Shaping a Minibinder for a DUF3795 Protein

The target was a DUF3795 domain-containing protein from Uliginosibacterium sp., and the sequence used may be one domain of it. Its binding site consisted mostly of loops bearing aromatic and acidic side chains, with a few helical residues alongside. All structures and outcomes described here were computed, and none was measured.

Target sequence: MNKELIAYCGLYCGGCRVYQATQAGKPEHYEDGSPMVCTGCRSLGPVAAWCDTQCAIKQCCRDRGVDNCLACDDNPCDKMTGFMQDPAYPYHLEVQDNMTRLREIGPDAWVRAMEARYRCKACAQTFNWFERTCSACGQPTP

Starting binder, 69 residues: MREEVEEIFEKYGKISREEFEKFYEEAKNARNPDEIEKIAMKHKLMKKMGLSLAEFPAFLPELIRAIFQ

Predicted structure:
């Protein structure tokens, strides 16, 4: 089971548009022609530019030697609170519940549950963090 | 929103008024940050403003915050 799909912040990397395009073998490109690729912020492979250089949660977790914010005694901290309250990214509100579930069911079951969560029940196409309607078939995504 | 977006552009580089207007008219209707990123790349903002890929990850979140505030 790919535990690297559990982001430092508690997001599921499989819901990311950049990750999904990378896994499909059809990466998008930055303006200068370089590939926009990501294999997950905890992976040893390529990471999207913002996650690689700007994410304070990632840098904090790495500095403290923890796998994600669930393992941090200071959670929820100001970084996590600000992350969750960002109006541009409504799905960030889910990260504390995600981490609570991770504690309850463990990483293997968590990844399976999240893969199912981000798969359209009508047509089995994967959708991303921003989608509330399947772009392939038009059915609602819970 | 317009004034805050203009301030972000001035902080990170210079762009003509015409090119700013073309970007802003499309970006103000964006539904989410992924759309802002795609619109910024479509309009070639890195080239027009002289931004490197090292600078773009700092510029884009401030732009997104200004639009979705």
């Amino acid at each position: 089971m790919n535990k690297e799909l559990i982001a430092y912040c508690g997001l599921y990397c499989g819901g990311c548009r950049v990750y999904q395009a990378t896994q499909a073998g059809k990466p998008e490109h930055y303006e200068d022609g370089s590939p926009m690729v990501c294999t997950g912020c905890r992976s040893l492979g390529p990471v999207a530019a913002w996650c690689d250089t700007q994410c304070a949660i990632k840098q904090c977790c790495r500095d403290r030697g923890v796998d994600n914010c669930l393992a941090c005694d200071d959670n929820p901290c100001d970084k996590m609170t600000g992350f969750m309250q960002d109006p541009a990214y409504p799905y960030h509100l889910e990260v504390q519940d995600n981490m609570t579930r991770l504690r309850e069911i463990g990483p293997d079951a968590w990844v399976r549950a999240m893969e199912a969560r981000y798969r359209c029940k009508a047509c089995a196409q994967t959708f991303n963090w921003f989608e509330r309607t399947c772009s392939a078939c038009g059915q609602p995504t819970p | 929103m317009r004034e805050e977006v203009e301030e972000i552009f001035e902080k990170y580089g210079k762009i003509s008024r015409e090119e700013f207007e073309k970007f802003y008219e499309e970006a103000k209707n964006a539904r989410n940050p992924d759309e802002i990123e795609k619109i910024a790349m479509k309009h070639k903002l890195m080239k027009k403003m002289g931004l490197s890929l090292a600078e773009f990850p700092a510029f884009l979140p401030e732009l997104i915050r200004a639009i979705f505030q």

Every change was made in the binder. Each mutant was built from, and compared with, the best design so far, called the current lead.

1. P33→F replaced a helix 3 proline that rested against target A88, Y89 and F130. The mutant was a far poorer predicted binder and had no reliable docked position. Proline is compact and suits the start of a helix, so phenylalanine may have crowded the site or unsettled the backbone.

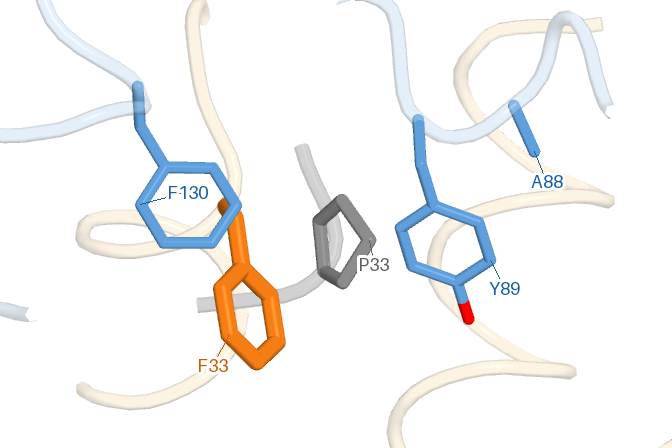
P33→F with target A88, Y89 and F130, showing the old side chain in gray, the new one in orange and target residues in blue. Only one of the repeated predictions is pictured each time, with dashes for its possible hydrogen bonds; the text goes by what most predictions agree on, which may be fewer bonds.

2. P61→S altered a helix 5 residue that lay against target W50. It outperformed the starting design in silico and became the current lead. Serine only grazed W50, while binder M41 gained contact with target E31. Removing a proline from within the helix may have let the binder settle more favorably.

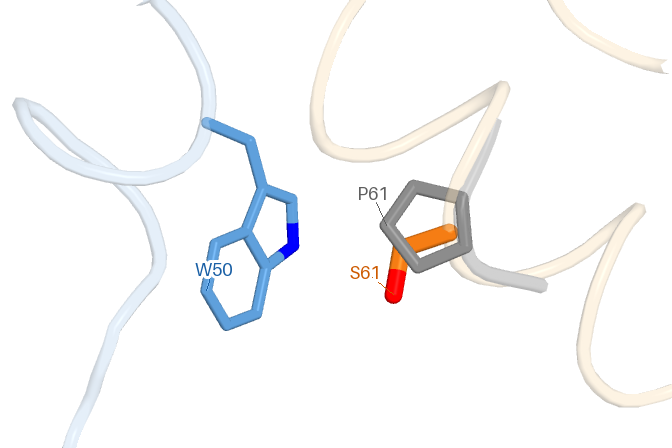
P61→S beside target W50.

3. P33→L/M41→Y/P57→M changed three packing residues. P33 touched target A88, Y89 and F130; M41 touched target Y30, E31 and M36; and P57 touched target A49, W50 and Q54. The mutant was greatly inferior by the score, with no dependable pose. Added bulk may have spoiled the fit, but no one change could be blamed.

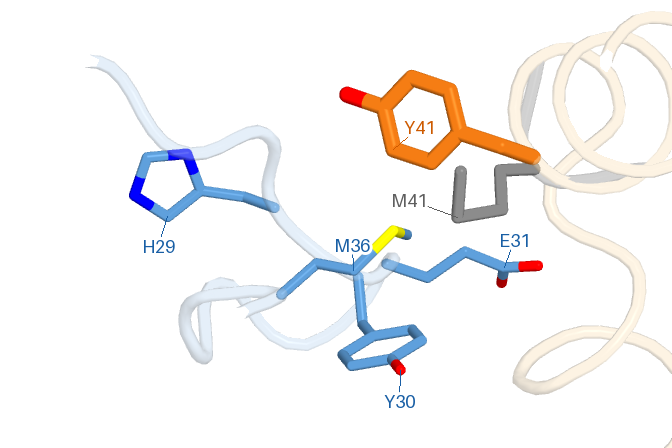
M41→Y laid onto the lead's pose, with target H29, Y30, E31 and M36.

4. I64→M exchanged a helix 5 side chain packed against target Y89. The mutant scored about level with the current lead and was not kept. Methionine barely reached Y89, and binder E37 lost contact with target M36, suggesting that these contacts had some latitude.

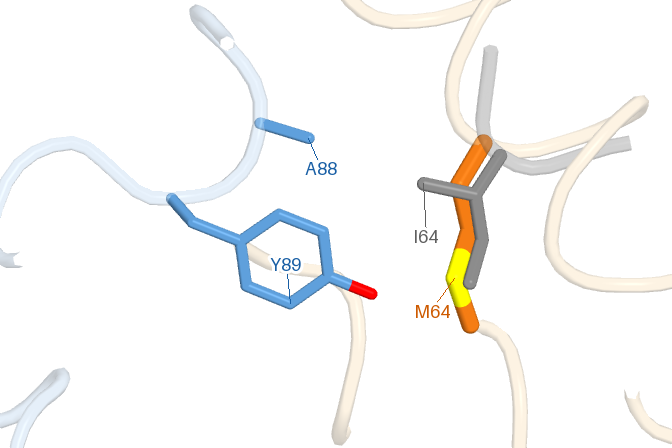
I64→M near target A88 and Y89.

5. D34→M removed a helix 3 aspartate that formed a salt bridge with target R17 and packed against both R17 and target F130. The change was predicted to weaken binding. Methionine kept the packing but could not pair with the arginine's charge, the likely cost. Binder S61 gained a hydrogen bond to target W50, while binder E37 and K38 lost their packing against target M36 and R17, respectively.

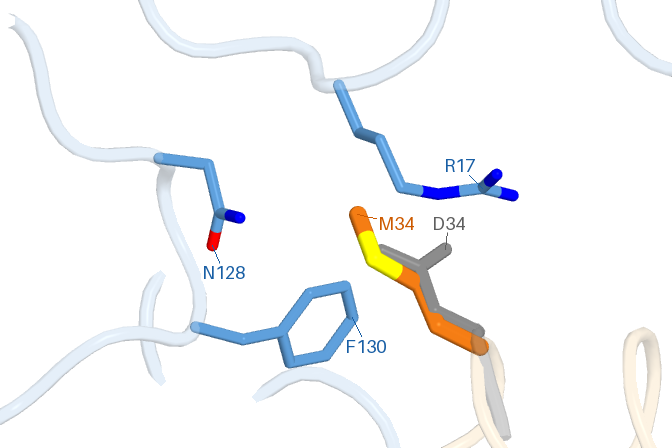
D34→M with target R17, N128 and F130.

6. A40→K lengthened a helix 3 residue that only brushed target E31. The mutant underperformed badly in silico, and its placement was uncertain. So faint a contact did not explain the loss, although a long, charged side chain might have disturbed the binder's own packing.

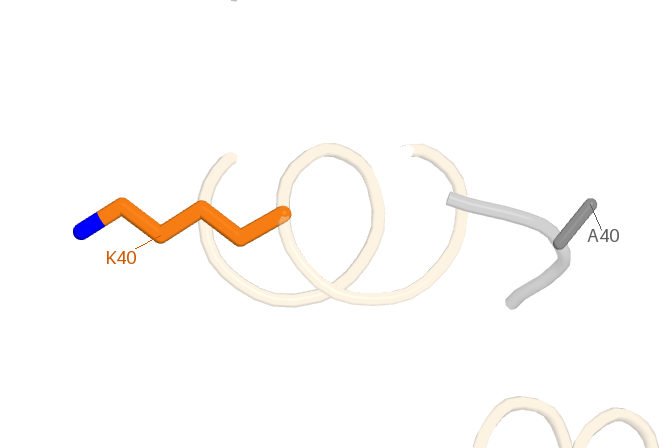
A40→K laid onto the lead's pose, with no target residue close enough to draw.

7. L45→I changed a helix 4 residue whose backbone hydrogen-bonded to target E31. Predicted binding was essentially unchanged, and leucine was retained. Isoleucine made the same bond, so the new side chain apparently left the backbone in place in this design.

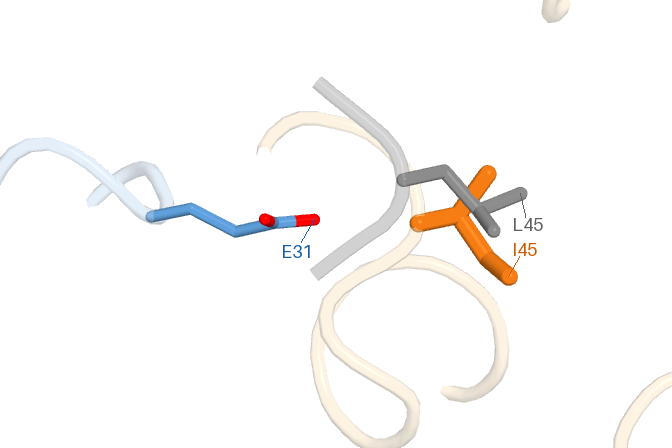
L45→I beside target E31.

8. N32→H/M41→Q/A58→S altered a loop residue against target F130, the methionine against target Y30, E31 and M36, and an alanine grazing target Q54. The result was a much poorer predicted binder without a credible pose. Polar glutamine may have suited the tyrosine and methionine surface less well, but its effect was not isolated.

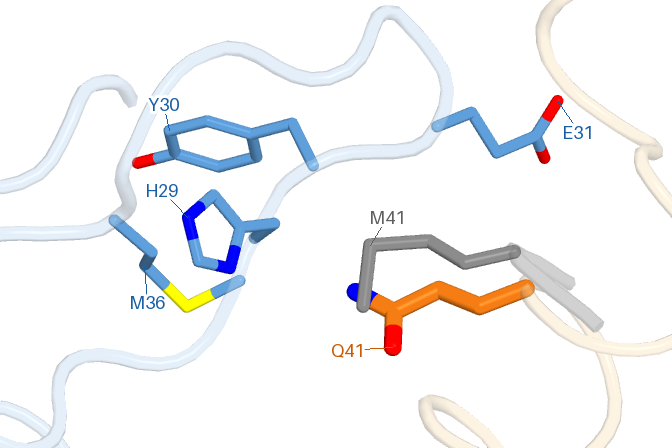
M41→Q with target H29, Y30, E31 and M36.

9. Q69→L replaced the binder's last residue, which lightly touched target P87. The mutant was inferior by the score. Leucine did pack against P87, so the contacts did not account for the decline; closer contact alone was no guarantee of improvement.

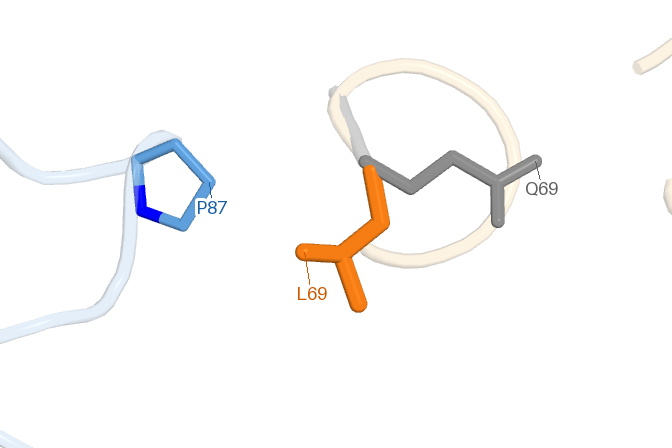
Q69→L beside target P87.

10. K44→R/M46→Q/A58→G changed two residues packed against target E31, with M46 also bonding to it through the backbone, and the alanine near target Q54. The combination was predicted to weaken binding severely, and no trustworthy pose emerged. Loss of methionine packing or a helix loosened by glycine could each have contributed.

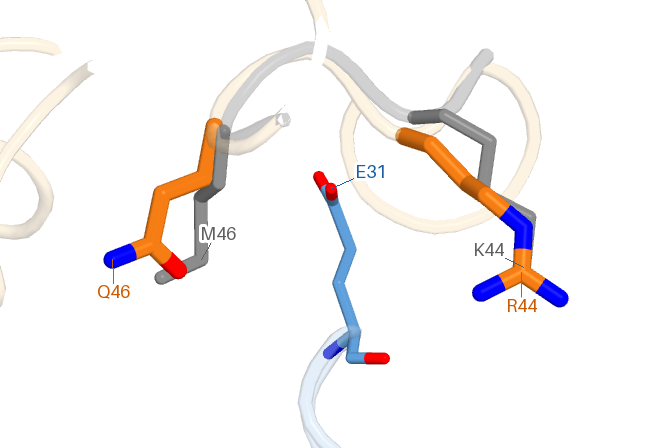
M46→Q and K44→R laid onto the lead's pose, with target E31.

11. K44→S shortened the loop residue just before helix 4, where lysine lay against target E31. This mutant was far inferior by the score and could not be placed with confidence. Serine may have offered too little packing surface or given the loop too much freedom.

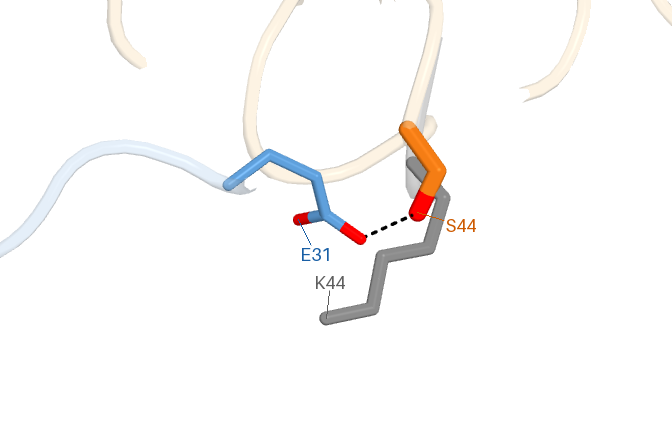
K44→S near target E31.

12. A40→N/K47→G/P57→G altered the alanine brushing target E31, a lysine whose backbone bonded to E31, and the proline against target A49, W50 and Q54. The mutant underperformed by a wide margin in silico and docked differently. N40 now grazed target Y89, the G47 backbone bonded to target Q54, and G57 brushed target D86 and A88. The two glycines may have loosened the helices that held the original arrangement.

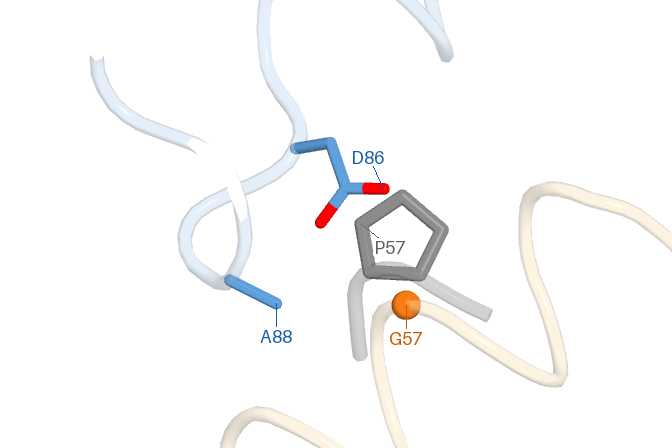
P57→G with the old binder laid onto the new pose, showing target D86 and A88.

13. D34→L put a branched hydrocarbon in place of the aspartate that paired with target R17 and touched target F130. It was a poorer predicted binder. As with methionine, packing at this position survived, the salt bridge vanished, and the same shifts occurred at binder E37, K38 and S61. Together, the two mutants suggested that hydrophobic contact could not replace the negative charge.

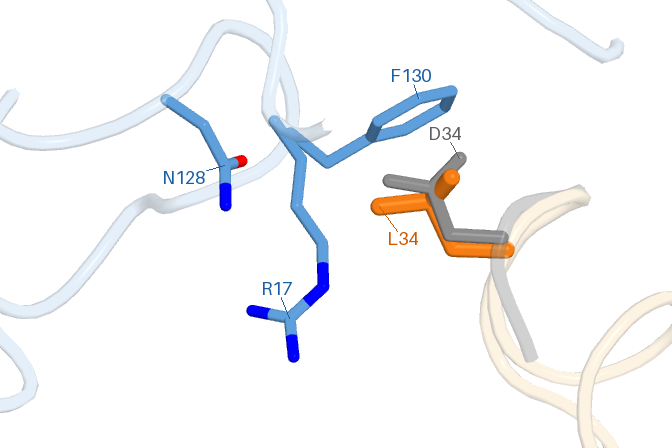
D34→L with target R17, N128 and F130.

14. K44→H/P57→H/F68→M changed residues lying against target E31, the target A49/W50/Q54 patch and target A88, respectively. The mutant underperformed in silico. H44 barely touched E31, H57 packed against and hydrogen-bonded to target Y30, and M68 still met A88. Binder M46 gained target D32, but binder M41 lost target Y30 and E31, and binder E37 lost target M36. The lost packing may have outweighed the new bond.

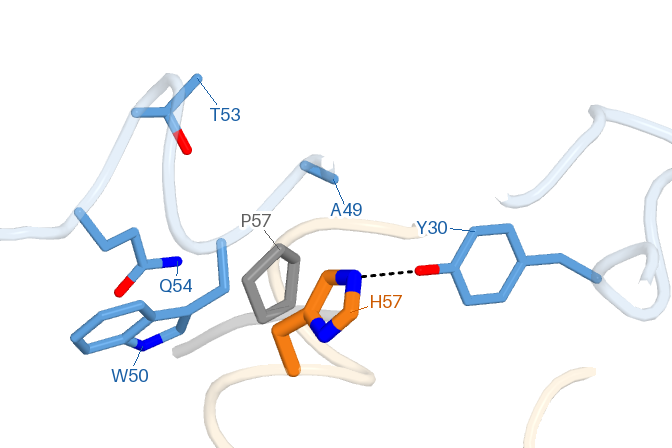
P57→H with target Y30, A49, W50, T53 and Q54.

15. K44→P placed a rigid ring where lysine had packed against target E31. The mutant was comparable by the score and was not carried forward. Proline preserved that contact, and binder S61 gained a hydrogen bond to target W50. Positive charge thus seemed dispensable here; proline may have supplied packing or loop restraint that serine lacked.

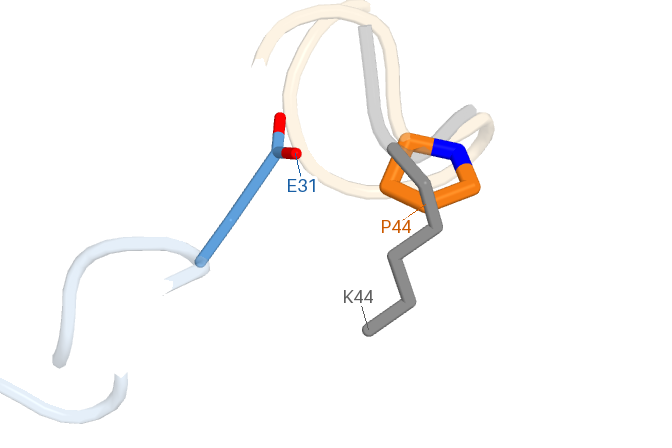
K44→P beside target E31.

16. E3→R/K22→R/P57→L combined changes in helices 1 and 2, at positions without steady target contact, with replacement of the proline against target A49, W50 and Q54. The mutant was a better predicted binder and became the current lead, with all three changes joining S61. L57 packed against target Y30 and A49, while neither arginine made lasting contact. Binder M46 gained target D32, and binder M41 lost target E31. Leucine's hydrophobic fit against the tyrosine was a plausible cause, although it was never tested alone.

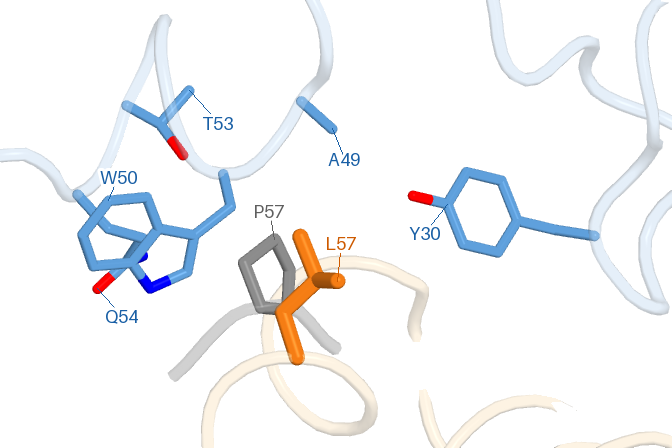
P57→L with target Y30, A49, W50, T53 and Q54.

17. L45→I was tried again, now in the new lead, where the L45 backbone still bonded to target E31. It was predicted to weaken binding greatly. The pose shifted, and I45 had no steady target contact. Isoleucine branches close to the backbone, which this arrangement may have accommodated less readily than the earlier one. A change that was harmless in one design was costly in a close relative.

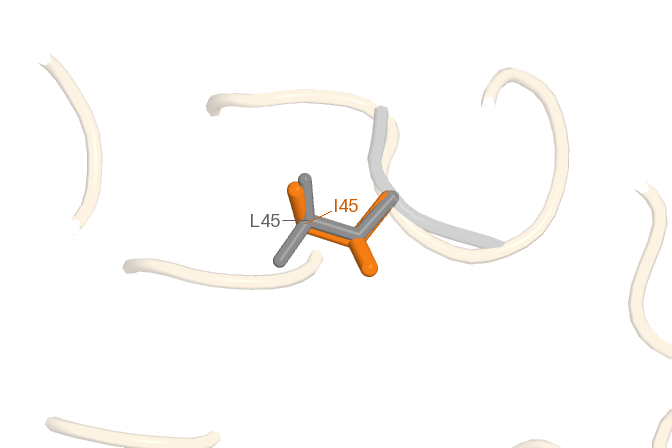
L45→I with the old binder laid onto the new pose and no target residue close enough to draw.

18. P33→L/L45→Y/M46→D changed the proline against target A88, Y89 and F130 and two residues backbone-bonded to target E31, of which M46 also packed against E31 and target D32. The mutant was far inferior by the score, with no convincing pose. Aspartate could have been repelled by those two acidic residues, though either accompanying change might also have been responsible.

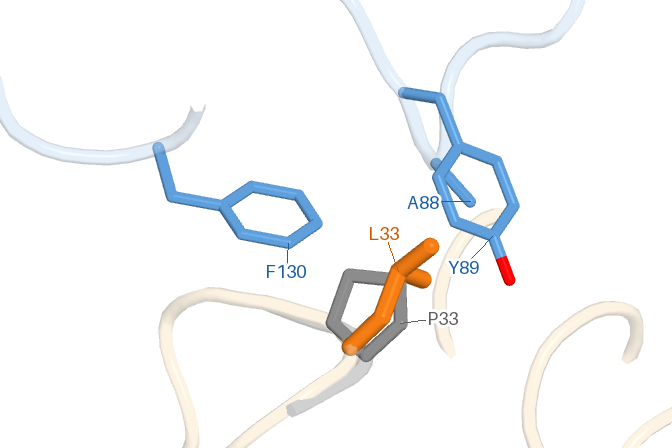
P33→L laid onto the lead's pose, with target A88, Y89 and F130.

The best design overall was mutant 16, carrying E3→R/K22→R/P57→L/P61→S. It was a far better predicted binder than the starting design, and its interface was modelled with confidence.

Final sequence: MRREVEEIFEKYGKISREEFERFYEEAKNARNPDEIEKIAMKHKLMKKMGLSLAEFLAFLSELIRAIFQ

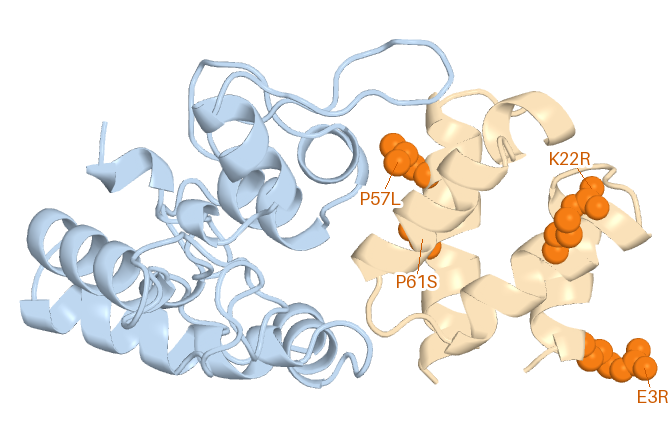
The final complex, with the target in pale blue, the binder in pale orange and side chains that differ from the start as orange spheres.

The predictions favored a binder that combined charge pairing, backbone hydrogen bonds and hydrophobic packing. Target R17 was met by acidic side chains at binder 34 and 37, and hydrophobic replacements at 34 fared worse. Target E31 was held by the backbone of binder 45–47, with leucine preferred at 45 in the final design and lysine or proline tolerated at 44 in an earlier one. Target Y30 was covered by the hydrophobic binder residues M41, L53, F56 and L57. Target A88, Y89 and F130 met the compact binder P33, supported by binder N32, I64 and F68, and serine was favored over proline at binder 61.

The predictions argued against phenylalanine at binder 33, lysine at 40, serine at 44 and leucine at 69. Replacing binder M41 or M46, or adding glycines to the interface helices, also accompanied large losses, but only in combined mutants, so those cautions were less certain.